# Pairing with the exposed strands of a DUF1820 family protein

An exposed β-strand poses a chemical problem: its backbone offers hydrogen bonds to almost any strand that lies beside it, so specificity must come from the side chains. The target here, a DUF1820 family protein from Pseudomonadota, presented such strands amid a mixture of greasy and charged residues. All structures were predicted, and every change in binding was a model's assessment of those interfaces rather than a measurement.

Target sequence: MSADDAIYRVQFKTEQHYYDLYVRHVFPADMAGFICLEGFLFHEETQVLIDPRVEKLTAEFGDVSTAFVPYHQIIRIDKVERQGESRIQNAPSSGNPKIKPFPPVL

Starting binder, an 87-residue minibinder: SIKVLARVIFEVNNFNVQIDLNDDGTLAVEILHYDPDEDELTIYQGTVRAKDPEEFAKIISFLIETDDKDLFEQLKKAYKLAVKKAQ

Predicted structure:
């Protein structure tokens, strides 16, 4: 572990999801209106139980170095003493969206 | 696996956007657009390459068939933010 052992619990929302994530660094971006999140913590060093649903959800952020989130989408940020379980929950919605993939990159 | 160097999330008008700058230089984009006249939600998603912010904004605007100027400007800003962080 580095000398910077601070852990932050960040809760934010998008149209599709509520995120409850743990990161090492939270700071304002150089561009106004954004918060920068770095050092995502999805795996605990002490393994007790593995929930496959949590592992699938955390895989979506596991390969992200830096995320920029608008501050108005931040629900709360807490400095915490211990890493907890990261969560990604579906936002309430109705109906089925129409999905339009981009053409493959050629 | 592909690593995401920077992820930028923003919303403007009825667009909700996530842009990933990948370590192979591609940009993975997901845009949710709500059409209040038809009460319809559309999810646009895919991967593109772009050399600069203007080209990126033009490609995305073309692919989702919009002329929204606020989205165009925010796409340019998000591209700049992601690329600057990756340097």
């Amino acid at each position: 572990m580095s000398a910077d052992d601070a852990i932050y619990r960040v809760q934010f929302k998008t149209e599709q999801h509520y995120y409850d994530l743990y990161v090492r660094h939270v700071f304002p971006a150089d561009m106004a209106g954004f918060i920068c999140l770095e050092g995502f913590l999805f795996h605990e060093e002490t393994q007790v139980l593995i929930d496959p649903r949590v592992e699938k959800l955390t895989a979506e952020f596991g390969d992200v170095s830096t995320a920029f989130v608008p501050y108005h989408q931040i629900i709360r940020i807490d400095k915490v003493e211990r890493q907890g379980e990261s969560r990604i929950q579906n936002a309430p919605s109705s109906g089925n969206p129409k999905i339009k993939p981009f053409p493959p990159v050629l | 696996s592909i690593k995401v160097l920077a992820r930028v999330i923003f919303e403007v008008n009825n667009f909700n956007v996530q842009i990933d700058l990948n370590d192979d230089g591609t940009l993975a984009v997901e845009i949710l657009h709500y059409d209040p006249d038809e009460d319809e939600l559309t999810i646009y998603q895919g991967t593109v390459r772009a050399k600069d912010p203007e080209e990126f904004a033009k490609i995305i605007s073309f692919l989702i068939e919009t002329d929204d100027k606020d989205l165009f400007e925010q796409l340019k800003k998000a591209y700049k933010l992601a690329v600057k962080k990756a340097q």

The binder's first strand paired with target residues D63 to F68, and its fourth with target K98 to F102. Its two helices added side-chain contacts. Each step below mutated the binder, starting from the best design so far and being compared with it.

## The first strand and the supporting helices

Step 1 was R7V+F10D+I60N. Binder R7 had paired with target T66 and F68 and rested on V64 and A67, while binder F10 touched target F34 and binder I60 touched target F102. The calculation disfavored the change. The binder shifted, leaving V7 against target E85, and D10 and N60 barely engaged. Making two hydrophobic contacts polar may have helped dislodge it.

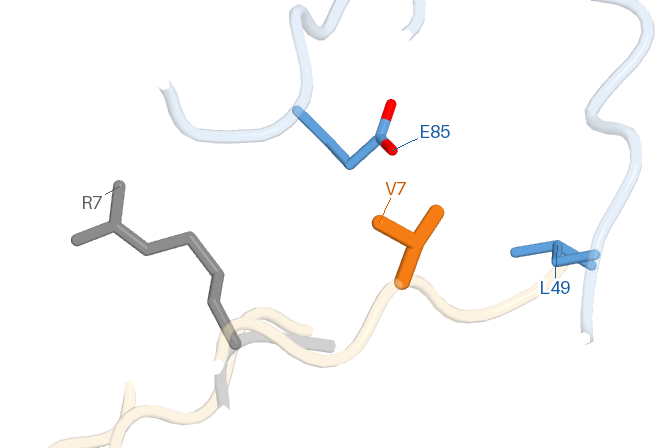
Overlay of R7V near target L49 and E85, with the old side chain gray, the new one orange and target residues blue. The close-ups each come from a single predicted structure, whose polar contacts are dashed; the text goes by what most predictions agree on, which may be fewer bonds.

Step 2, R7N+Q45A+L81A, changed R7 again, along with Q45, which lay on target I99, and L81, which sat against target M31, F34 and F68. It was disfavored. In an altered pose, A45 kept its backbone bonds to target K100 and F102, but N7 lost its pairing and A81 had no stable partner. Alanine was probably too short for the patch leucine had covered.

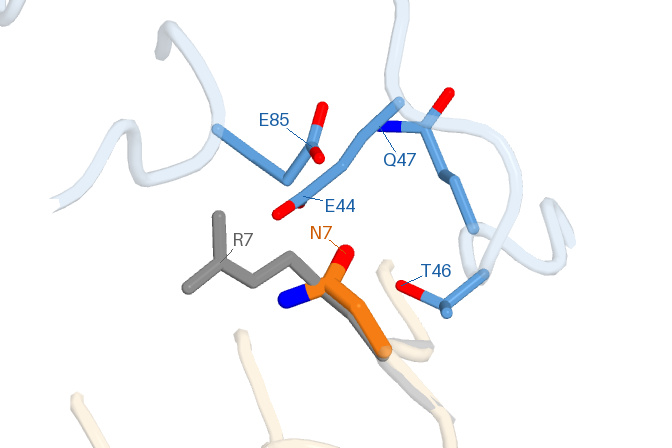
Overlay of R7N near target E44, T46, Q47 and E85.

In step 3, E11Y+L81I altered that leucine and a glutamate that had hydrogen-bonded to target H72 and touched Q73. The calculation strongly disfavored the pair. Y11 instead met target R53, I81 met target V48, and binder R7 and F10 lost packing contacts. The bulky tyrosine may have fitted its original site poorly.

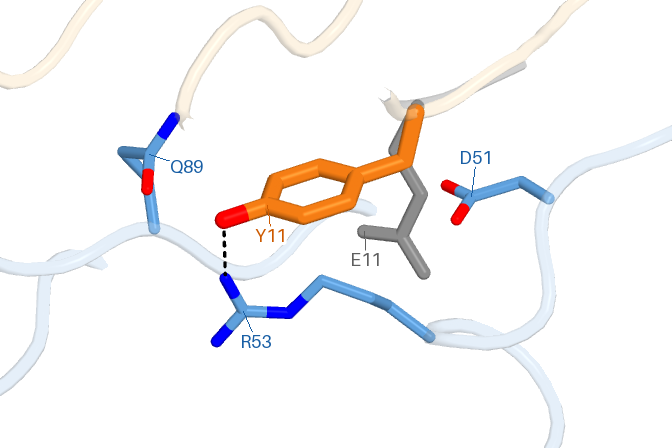
Overlay of E11Y near target D51, R53 and Q89.

Step 4, R7Y+L41D+Y44E, touched both pairing strands. Besides R7, it replaced L41, which had rested on target P97, and Y44, which lay on target K100 and F102. It was strongly disfavored, and no reliable complex emerged. Carboxylates were plausibly poor substitutes against proline and phenylalanine rings.

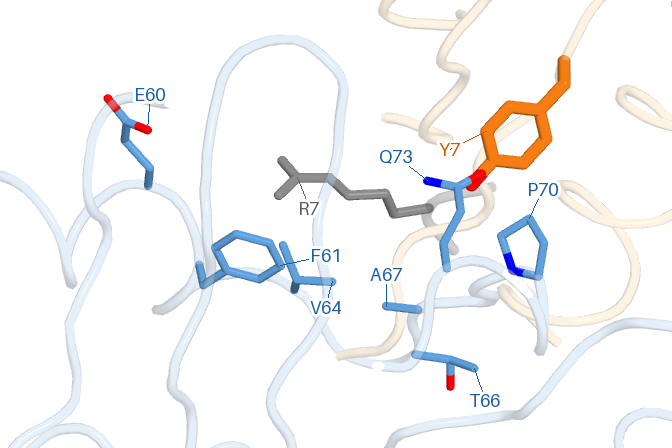
Overlay of R7Y near target F61, V64, T66 and A67.

Step 5 combined K3R+I9V+E11R. K3 had only grazed target D63, I9 had paired with target F68 and touched T14 and P70, and E11 had bonded to target H72. The calculation strongly disfavored this, leaving the binder's position uncertain. Lost bulk at 9 or reversed charge at 11 could have been responsible.

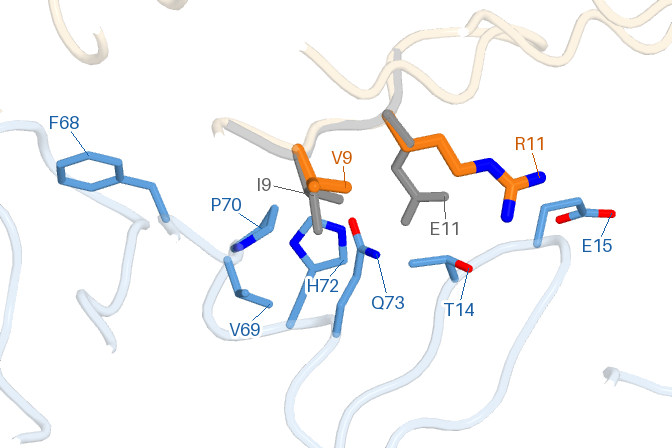
Overlay of I9V and E11R near target T14, F68, P70 and H72.

In step 6, E30D+L63F+K85R, the original E30 had hardly reached target Q16, L63 had covered target F102 and P103, and K85 had formed a salt bridge with target E38 while lying across T66 and F68. Though chemically conservative, the set was strongly disfavored. No dependable pose remained to explain why.

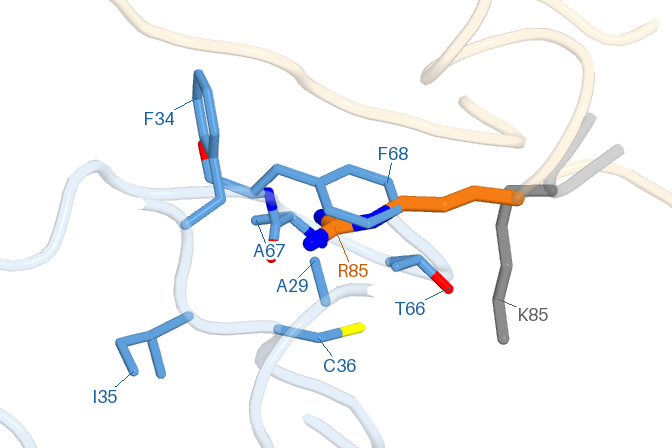
Overlay of K85R near target F34, T66 and F68.

Step 7, I9S+F62L, changed the isoleucine beside target T14 and P70 and a phenylalanine with no lasting target contact. The calculation disfavored it. The binder settled differently, with S9 pairing with target L49 and L62 still unengaged. The isoleucine side chain may have helped specify where the strand paired.

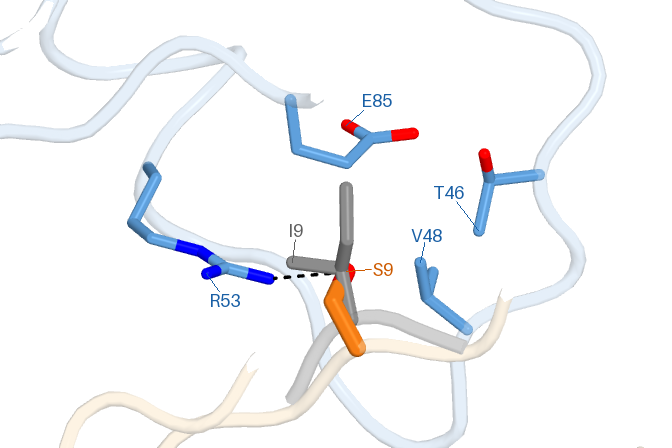
Overlay of I9S near target T46, V48 and R53.

Step 8 made R7S+E30D+F62K, of which only R7, on target V64 and A67, had a substantial interface role. It was strongly disfavored and gave no trustworthy arrangement. Serine may have removed useful packing, or lysine may have disturbed the binder's own helix.

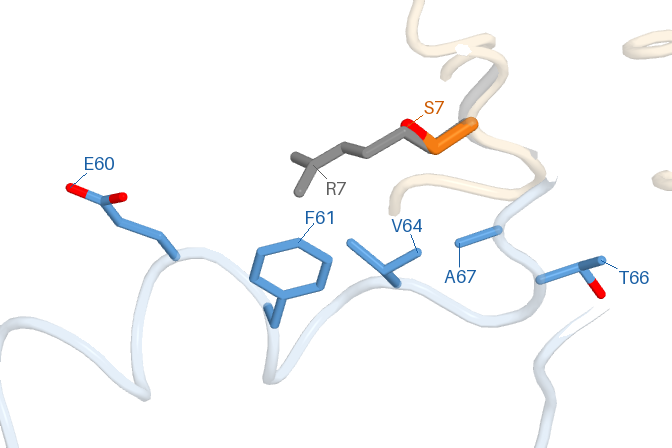
Overlay of R7S near target F61, V64 and A67.

## Around the target's T14 and E15

Step 9, E11D+E30I, replaced the glutamates beside target H72 and Q16. The calculation favored it, and it became the best design so far. D11 nestled against target T14 and hydrogen-bonded to Q73 and the backbone of E15, despite the nearby negative charge of E15. I30 found target V54 and L57. Binder I9 now reached target F12, Y19 and F61, while binder V8 and F10 left target F34. New hydrophobic burial and a better-placed carboxylate may both have contributed.

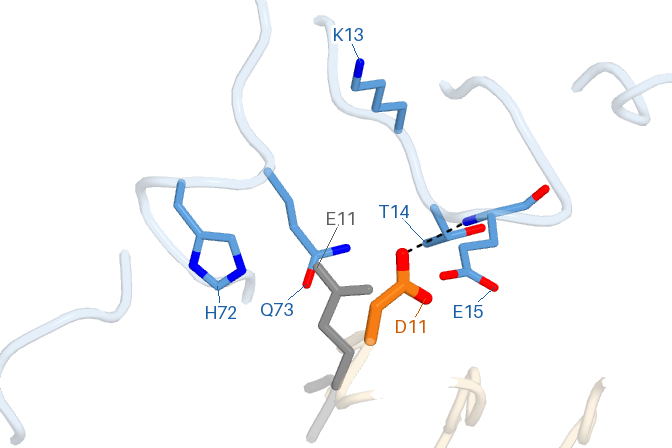
E11D near target T14, E15, H72 and Q73.

Step 10, I9S+D11Y, altered the residues now lying against the target's aromatic cluster and its T14 and E15. This was strongly disfavored. The binder moved, with S9 bonding to target L49 and D51, and Y11 to target I50 and R53. As in steps 3 and 7, these substitutions appeared to accompany a switch to another stretch of the target.

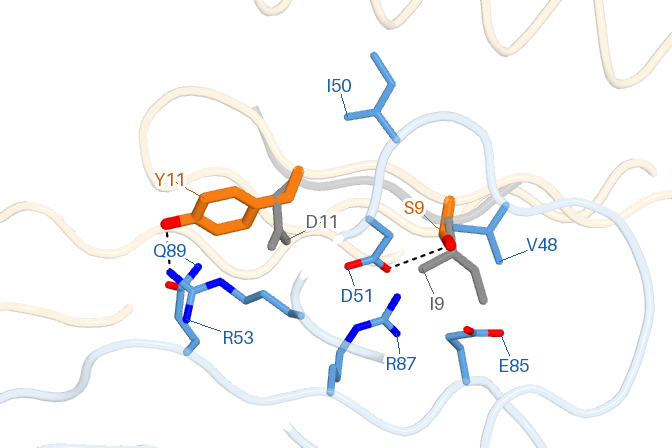
Overlay of D11Y and I9S near target I50, D51 and R53.

## The hydrophobic patches and their rims

Step 11 was V29P+Q74N+K84R. V29 had touched target F102, Q74 had brushed target F34, and K84 had formed a salt bridge with target D30. The calculation strongly disfavored it and could not place the binder reliably. Proline, which lacks an amide hydrogen, may have disrupted the binder's third strand.

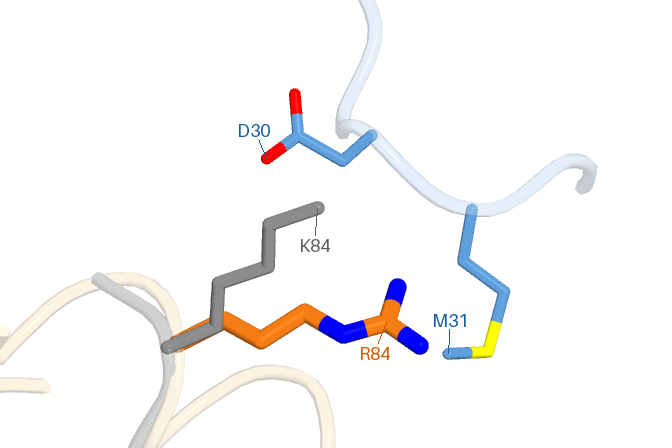
K84R near target D30 and M31.

Step 12 introduced R7T+N13T+Q45M. By then R7 also touched target F61 and the backbone of E60, N13 had no steady partner, and Q45 held only backbone bonds to target K100 and F102. The result was strongly disfavored, with no credible pose. Losing arginine's reach was one possible cause.

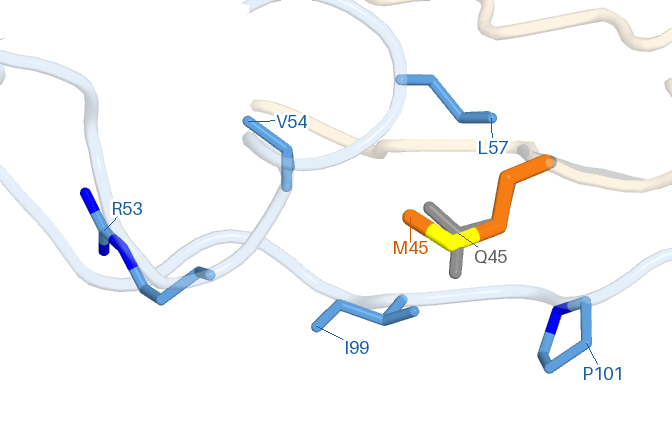
Overlay of Q45M near target V54, L57, I99 and P101.

Step 13, I9S+K85M, changed the residue against target F12, Y19 and F61 and the lysine paired with target E38. The calculation strongly disfavored it, and the pose was unresolved. Giving up both a hydrophobic anchor and a salt bridge probably cost too much.

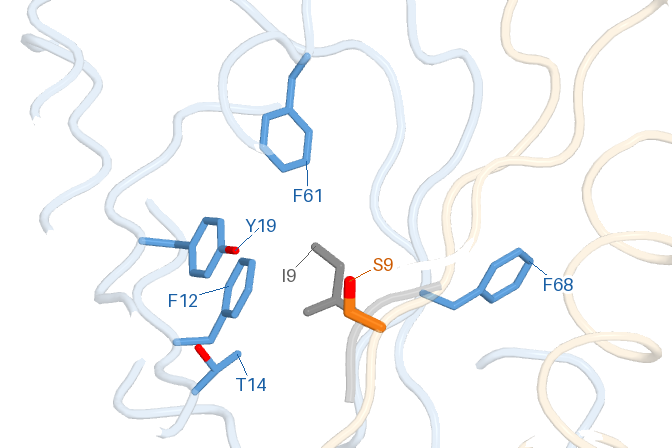
Overlay of I9S near target F12, Y19, F61 and F68.

In step 14, Q45Y+L81K replaced the glutamine paired with target K100 and F102 and the leucine on target M31, F34 and F68. It was strongly disfavored, with no convincing complex. Burying a charged lysine in that greasy patch would likely have been costly.

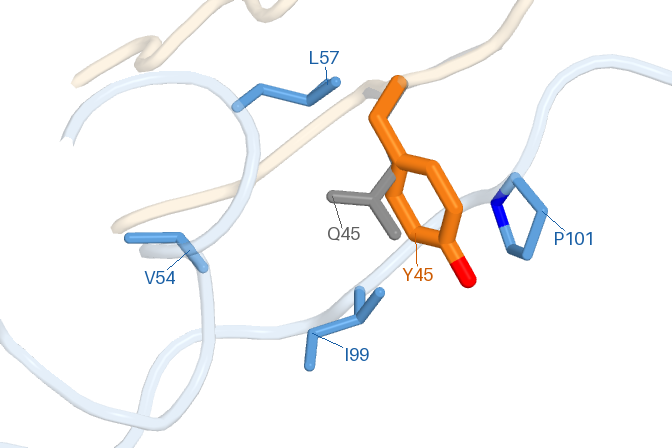
Overlay of Q45Y near target V54, L57, I99 and P101.

Step 15, N16D+Q45Y+L81I, changed the same two positions plus N16, which had only skimmed target T14, Q16 and H17. The calculation favored it, making it the best design so far. Y45 kept the backbone pairing and packed against target L57, I99, K100 and P101. D16 hydrogen-bonded to target T14 and the backbone of Q16, and I81 preserved leucine's contacts. Binder R7 also gained bonds to target T58 and A59 in place of E60. No mutation was isolated, but the result suggested that K81 and Y11 had been the likelier liabilities in steps 14 and 3.

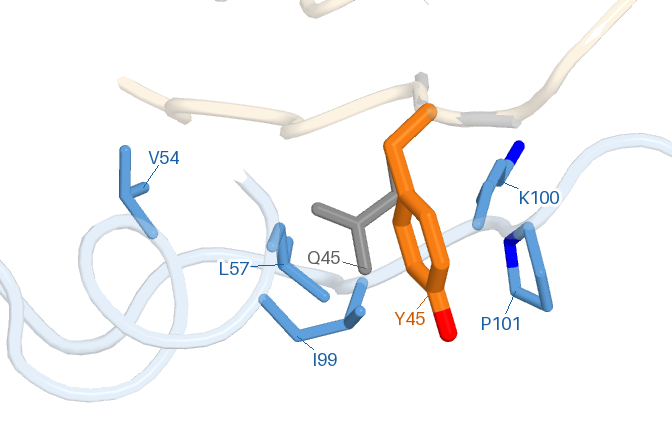
Q45Y near target L57, I99, K100 and P101.

## The fourth strand and its neighbors

Step 16, L5I+Y45T, changed a leucine barely reaching target S65 and T66, and the tyrosine spread over target L57, I99, K100 and P101. The calculation strongly disfavored it. T45 retained only backbone bonds and I5 made no lasting contact, while binder V4 and R7 lost hydrogen bonds. Pairing alone apparently could not replace the ring's packing, although I5 may also have unsettled the first strand.

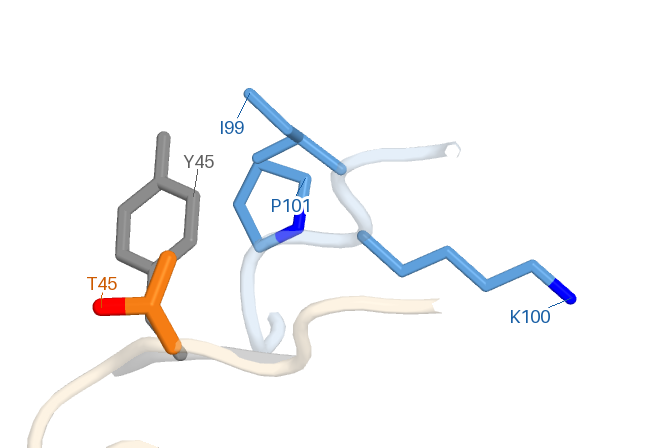
Overlay of Y45T near target I99, K100 and P101.

Step 17, L32V+D39S, shortened a leucine resting on target Q16 and H17 and replaced an aspartate hydrogen-bonded to target S94. It was disfavored. V32 reached only Q16, S39 lost the hydrogen bond, and binder I30 slipped off target L57. Binder Y45 gained target V54, seemingly too little compensation.

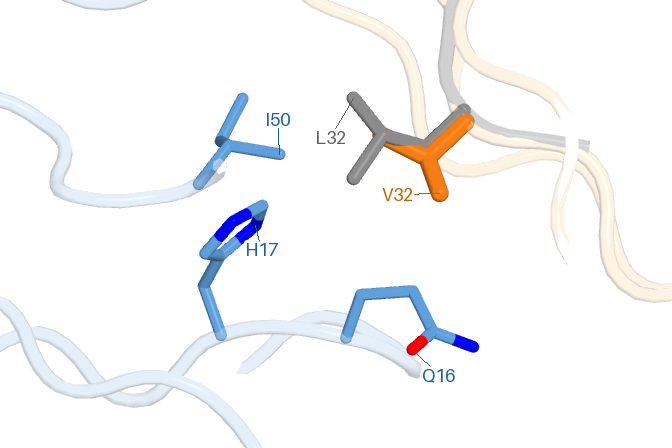
L32V near target Q16, H17 and I50.

## What this target wants from a binder

The best design overall came from step 15. It carried E11D+N16D+E30I+Q45Y+L81I and was strongly favored over the start, with a confidently predicted interface.

Final sequence: SIKVLARVIFDVNNFDVQIDLNDDGTLAVIILHYDPDEDELTIYYGTVRAKDPEEFAKIISFLIETDDKDLFEQLKKAYKIAVKKAQ

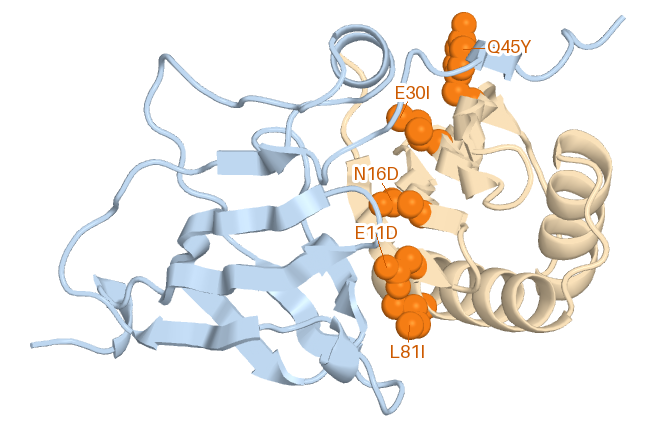
The final complex, with the target pale blue, the binder pale orange and side chains differing from the start as orange spheres.

The predictions favored two paired strands, binder 4 to 9 along target D63 to F68 and binder 41 to 45 along target K98 to F102, backed by hydrophobic side chains. These were isoleucine at 9 for target F12, Y19 and F61, isoleucine at 30 and tyrosine at 45 around target L57, and leucine or isoleucine at 81 for target M31, F34 and F68. Binder V29, V48, I60 and L63 surrounded target F102.

Around these patches, the favored design placed aspartates at 11 and 16 near target T14, a long arginine at 7 reaching target T58, and lysine at 85 for target E38. It also kept L32 against target H17 and D39 beside target S94.

The predictions argued against small residues at 7, 9, 45 or 81, tyrosine or arginine at 11, charges on hydrophobic contacts, and proline within a strand. Because mutations always came in groups, each preference remains an inference from combinations.